The surface this binder covers is a short helix and its flanking loops on a 2Fe-2S ferredoxin from Nitrospirota. It is a largely acidic patch, with a phenylalanine among the carboxylates.

Here is the target: MSMPHVTFLHSQGRSGSVPRNTTLLDAAKELGFPLNHDCGGNASCTTCRVEVQSGGEHLSEIDFEEQDLLDREALSEPWHRLGCQAKVLGDVIVKVPETKWAAPTTEKSEAQGVDIR

And here is our starting design, a 94-residue minibinder: SRELLIERLAREVVRVLRENEDLFRELVRTGDMENERLLRFAREHALAFRRQGFSRDEVKAVLRRFYNEAKAQGLSQREIIIFIRAIMREFDRQ

Predicted starting complex, target first:
């Protein structure tokens, strides 16, 4: 079985292969990238939000609860996904906004992670 | 009375999606949440909820039921989301 490759674009970004149907949040945990998830993965906040850069068609279809929350937060553009809800079905590249990642020692200014690889 | 309304609206969601499949397929492709036909269908549902005094939380719970029921009948998840999303947005505008 081919394992999807997930890339988290960030100044401390990670990439690697994860099992199919792994959420982006769980993928981040497996790869050692501490994606914020204040609501515990219940789609009740946007702290695990990512911005899809490529491979969005390889994420599970957005559910009603996820879309409703994003709309209410004025994040209606199609590239917004909640990492706790989006399951990886194939290769995908997502960008993590600096404010959504609480680096242990990194100041926010260093989280301007646009380093293309 | 509320349950009768919910049952009627649930049937209407399925009927609208089935009878307007070409519209909803196009809306999934374009993402156009301001399409006039979409808004008219959504407004009818939203106003029905408002007239019966549903709170936003109650509407959201009912729309989740509609989503699950339509999906169980084999309707496209993305098309259902377009309609349900529109209903919630129209409810919020009232």
């Amino acid at each position: 079985m081919s394992m999807p490759h997930v890339t988290f674009l960030h100044s401390q970004g990670r990439s690697g292969s994860v099992p199919r149907n792994t959420t982006l949040l769980d993928a981040a945990k497996e790869l050692g990238f501490p994606l914020n998830h204040d609501c515990g993965g219940n789609a009740s906040c946007t702290t695990c939000r990512v911005e899809v850069q490529s491979g969005g068609e390889h994420l599970s279809e957005i559910d009603f609860e996820e879309q409703d929350l994003l709309d209410r937060e004025a994040l209606s553009e199609p590239w917004h996904r909640l990492g706790c809800q989006a399951k990886v079905l194939g290769d995908v590249i997502v960008k993590v906004p600096e404010t959504k990642w609480a680096a242990p020692t990194t100041e926010k200014s260093e989280a301007q992670g646009v380093d293309i690889r | 009375s509320r349950e009768l309304l919910i049952e009627r609206l649930a049937r209407e969601v399925v009927r609208v999606l089935r009878e307007n499949e070409d519209l909803f397929r196009e809306l999934v492709r374009t993402g156009d949440m301001e399409n006039e036909r979409l808004l008219r269908f959504a407004r009818e549902h939203a106003l029905a909820f408002r007239r019966q005094g549903f709170s936003r939380d109650e509407v959201k719970a009912v729309l989740r039921r509609f989503y699950n029921e339509a999906k169980a009948q084999g309707l496209s998840q993305r098309e259902i989301i377009i309609f349900i999303r529109a209903i919630m947005r129209e409810f919020d505008r009232q």

The patch runs from the target's E61 to S76, and the binder faces it with helices 3 and 4. Every structure and every effect on binding is computed, and none has been tested experimentally. Mutations are always in the binder, and each trial is compared with the best design so far, which we call the template.

## Trial 1: R56→Q/Q77→Y

R56→Q/Q77→Y is a predicted loss for binding. In the template, R56 forms a salt bridge with the target's D68, while Q77 hydrogen-bonds to the target's backbone at E61 and I62. The variant cannot be placed reliably on the target. Either the lost charge or the bulky ring could be responsible.

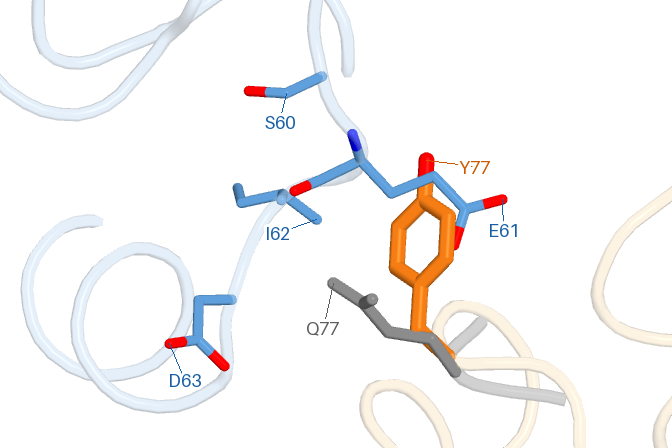
Q77→Y laid onto the template's pose near target residues S60 to D63, with the old side chain gray, the new one orange and the target's residues blue. In every panel, a dashed line is a polar contact in that particular model; some don't hold up in repeat predictions, and the text doesn't count them.

## Trial 2: R64→Q

Carrying R64→Q, the modeled complex appears less stable than the template. This helix 3 arginine lies against the target's E65 and pairs with its charge. Glutamine is shorter and neutral, and losing that salt bridge may be why no dependable pose emerges.

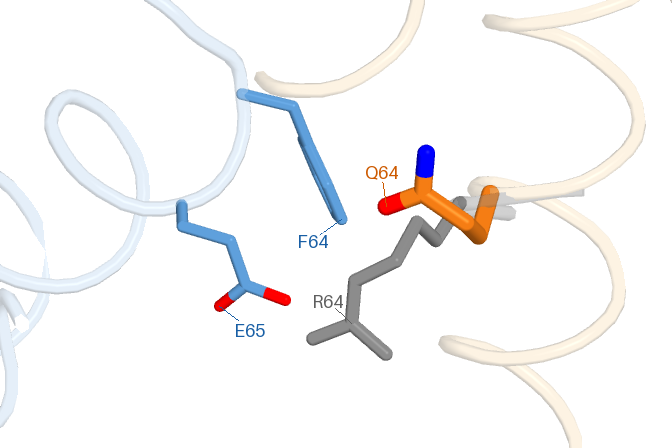
R64→Q laid onto the template's pose, beside the target's F64 and E65.

## Trial 3: K60→I/R85→N

For K60→I/R85→N, the computed call is worse. K60 forms salt bridges with the target's E65 and D68, and R85 with its D71. Both replacements remove positive charge opposite an acidic surface, and the binder's placement becomes uncertain. We cannot divide the blame between them.

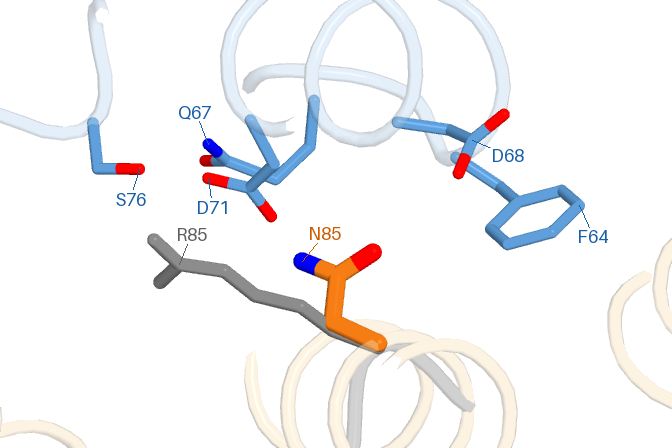
R85→N laid onto the template's pose, with the target's Q67, D71 and S76 nearby.

## Trial 4: I84→M

What I84→M does to predicted binding is strengthen it. Both side chains reach from helix 4 to the target's F64, and elsewhere K60 loses its salt bridge to the target's D68. Flexible methionine may settle better against the ring in this setting, but the contacts show no clear reason. M84 joins the template.

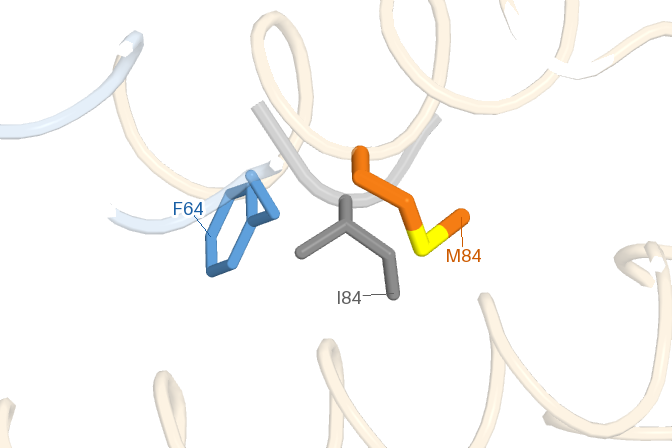
I84→M beside the target's F64.

## Trial 5: R78→L

According to the structural model, R78→L greatly decreases binding. R78 only grazes the target's G56 and E61, yet with leucine there the pose is no longer trustworthy. Such faint contacts hardly explain this, though longer-range attraction to the acidic patch could contribute.

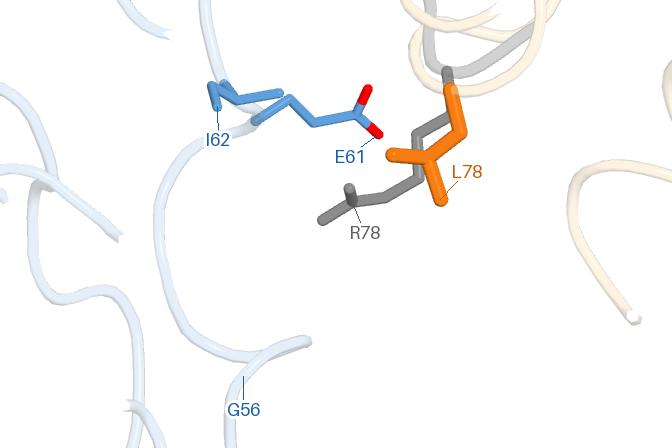
R78→L laid onto the template's pose, near the target's G56, E61 and I62.

## Trial 6: K60→R/R64→Y

K60→R/R64→Y leaves us with a much weaker predicted binder. In this template K60 touches the target's F64, and R64 pairs with its E65. The variant has no reliable pose. Tyrosine cannot make that salt bridge, which makes it a suspect, but the larger arginine at 60 may also matter.

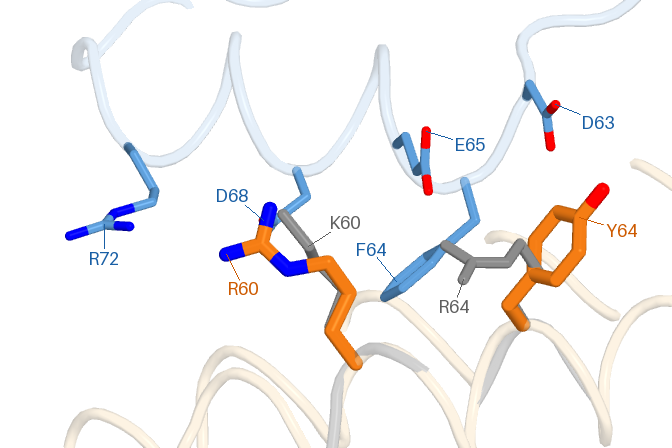
K60→R/R64→Y laid onto the template's pose, facing the target's F64, E65 and D68.

## Trial 7: L63→K

L63→K is a large loss for predicted binding. The binder's L63 rests against the target's F64, and with lysine the model cannot settle on a placement. A positive charge might seem welcome on this target, but here it probably intrudes on a nonpolar contact.

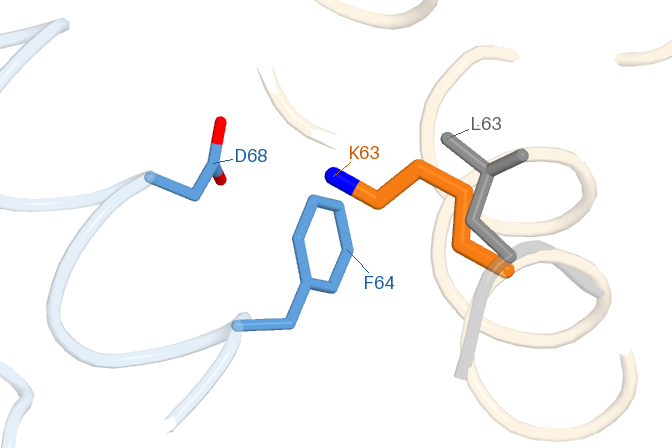
L63→K laid onto the template's pose, near the target's F64 and D68.

## Trial 8: Q77→N

Carrying Q77→N, the modeled complex appears about as stable as the template. The shorter amide keeps contact with the target's E61 and adds a hydrogen bond to the backbone of its I62. Elsewhere, K60 regains its bridge to the target's D68, and Y67 meets the target's F64. But K60 and M88 leave that ring, and R85 fits less closely against the target's D71. These shifts seem to cancel, and the template keeps Q77.

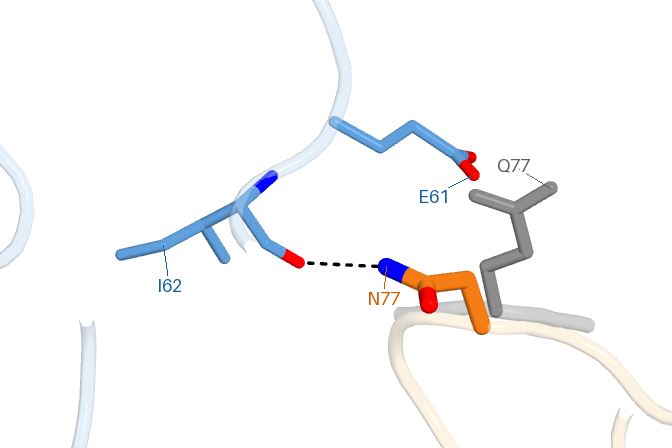
Q77→N beside the target's E61 and I62.

## Trial 9: R56→W

For R56→W, the computed call is far worse. R56 pairs with the target's D68 while lying close to the like charge of its R72. Tryptophan would remove that repulsion, but it gives up the salt bridge and adds bulk. No convincing pose results, so the trade looks poor.

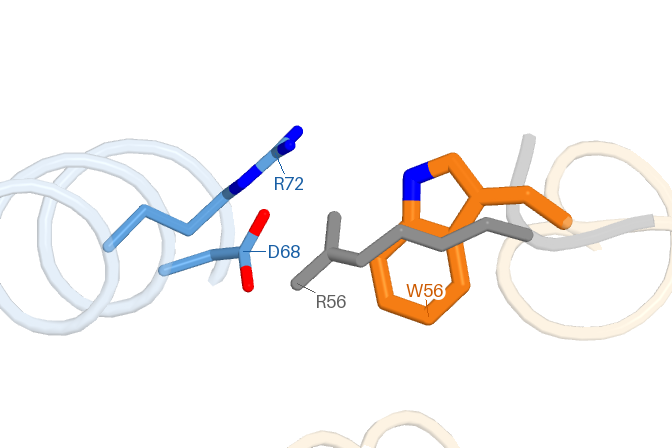
R56→W laid onto the template's pose, near the target's D68 and R72.

## Trial 10: M84→R

What M84→R does to predicted binding is weaken it sharply. Methionine offers the target's F64 a nonpolar surface, while arginine brings a charged group that is costly to bury. That may be why the binder's position becomes uncertain, much as with lysine at binder position 63.

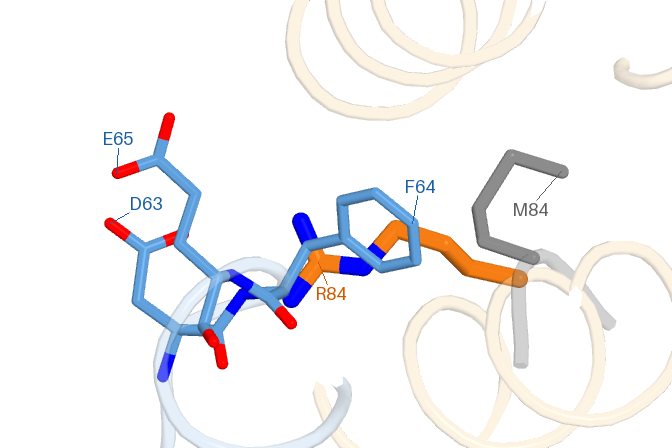
M84→R laid onto the template's pose, near the target's D63, F64 and E65.

## Trial 11: R56→K

According to the structural model, R56→K greatly decreases binding. The charge is preserved, yet the pose is unreliable. Pairing with the target's D68 beside its R72 may need arginine's reach and its flat guanidinium group, which glutamine and tryptophan also lack.

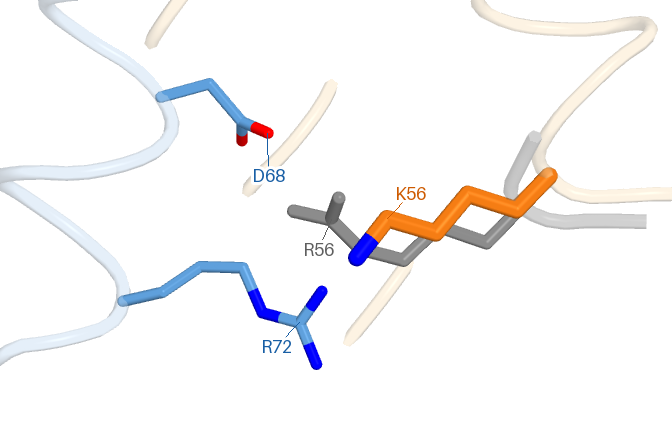
R56→K laid onto the template's pose, near the target's D68 and R72.

## Trial 12: R64→I

R64→I leaves us with a much weaker predicted binder. Isoleucine is short, branched and nonpolar, so it cannot replace the salt bridge to the target's E65, and the model finds no secure placement. Having the target's F64 nearby apparently does not make this a hydrophobic position.

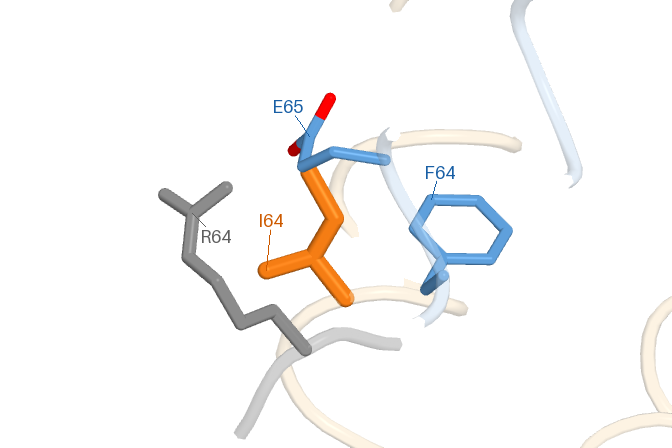
R64→I beside the target's F64 and E65.

## Trial 13: L63→M/Q77→N

L63→M/Q77→N is a predicted gain for binding. M63 stays against the target's F64, and N77 again hydrogen-bonds to the backbone of its I62. The binder's R64 and Y67 now touch the target's F64 as K60 and M88 withdraw. K71 gains a salt bridge to the target's E61, while R85 eases away from its D71.

Q77→N alone made no real difference on this same template, so the gain probably comes from M63, by itself or in combination with N77. Both mutations are carried forward.

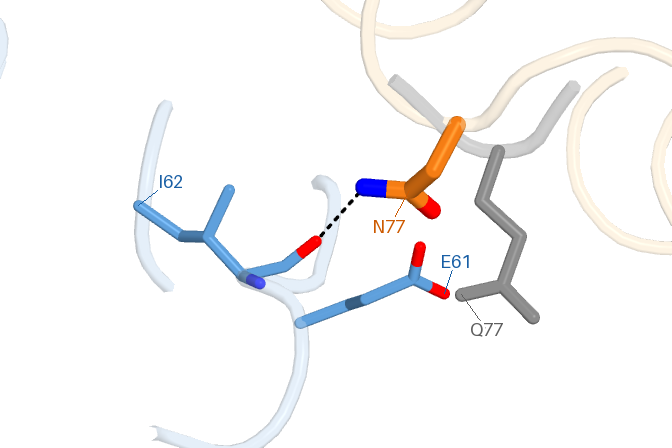
Q77→N beside the target's E61 and I62.

## Trial 14: N77→S

Carrying N77→S, the modeled complex appears far less stable than the template. N77 lies against the target's E61 and hydrogen-bonds to the backbone of its I62. Serine can hydrogen-bond too, but may be too short to reach, and the pose becomes doubtful.

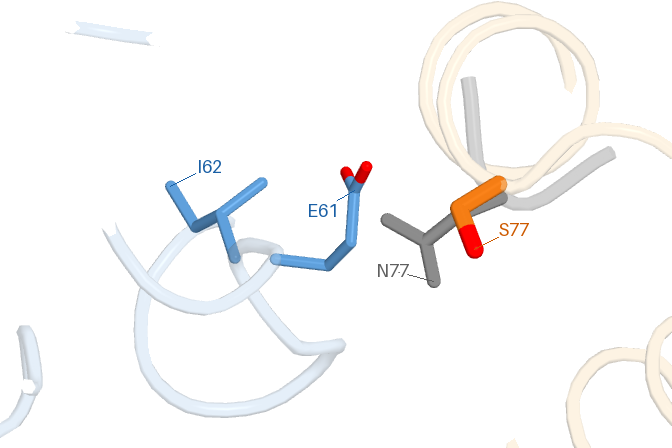
N77→S beside the target's E61 and I62.

## Trial 15: M84→I

For M84→I, the computed call is better. M84 touches the target's F64 and Q67. Isoleucine keeps only the contact with the ring, while the binder's K60 settles against the target's E65. This reverses trial 4, so the preference seems to depend on context, now that M63 and N77 are present. I84 returns to the template.

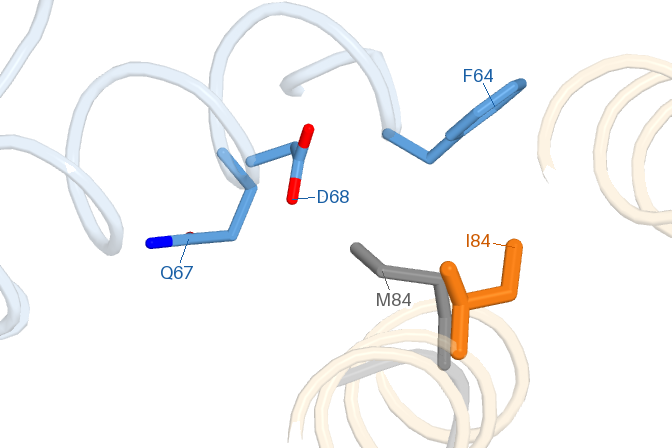
M84→I near the target's F64, Q67 and D68.

## Trial 16: R64→K

What R64→K does to predicted binding is weaken it. R64 now bridges the target's D63 and E65 while lying against its F64. Lysine keeps the ring contact but neither bridge. K60 also loosens against the target's E65, although I81 gains contact with its D63. Arginine's broad tip seems better suited to spanning these carboxylates.

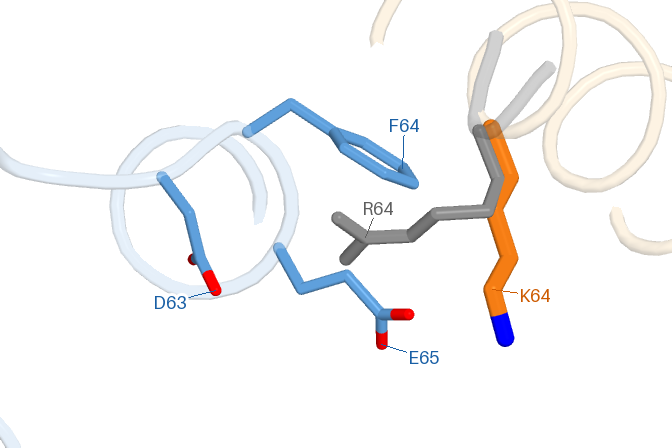
R64→K beside the target's D63, F64 and E65.

## Trial 17: M63→A/R64→H

According to the structural model, M63→A/R64→H greatly decreases binding. Both new residues still touch the target's F64, but alanine offers far less surface, and histidine replaces the salt bridges with a hydrogen bond to the target's E65. K71 loses its bridge to the target's E61, and K60 and I81 shift as in the previous trial. Either mutation, or both, could be responsible.

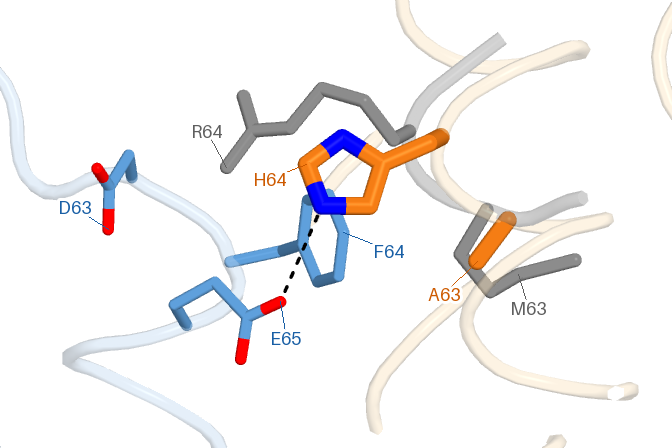
M63→A/R64→H beside the target's D63, F64 and E65.

## What this target wants

The best design overall comes from trial 15 and differs from the start only by L63→M/Q77→N. It is predicted to bind far better than the start, with a confidently modeled interface.

Its sequence is: SRELLIERLAREVVRVLRENEDLFRELVRTGDMENERLLRFAREHALAFRRQGFSRDEVKAVMRRFYNEAKAQGLSNREIIIFIRAIMREFDRQ

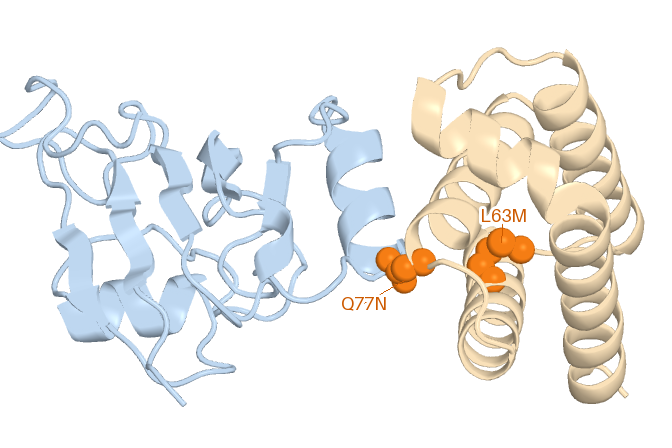
The final complex, with the target pale blue, the binder pale orange and the side chains that differ from the start as orange spheres.

The predictions favor a nonpolar seat for the target's F64, built from the binder's M63, Y67, I81 and I84. Methionine or isoleucine can serve at 84, depending on its neighbors, while positive charge at 63 or 84 fares badly.

Around that seat, they favor positive side chains facing the acids. The binder's R56 meets the target's D68, and its R64 meets the target's D63 and E65. At both positions, even lysine falls short of arginine. The binder's K60, K71 and R85 pair with the target's E65, E61 and D71 respectively, though none is tested alone. R78 is worth keeping despite its light contact.

At binder position 77, they favor an amide that reaches the target's backbone at I62, with asparagine in the best design. The changes to avoid are shrinking that amide to serine, replacing the interface arginines, and putting charge into the nonpolar seat.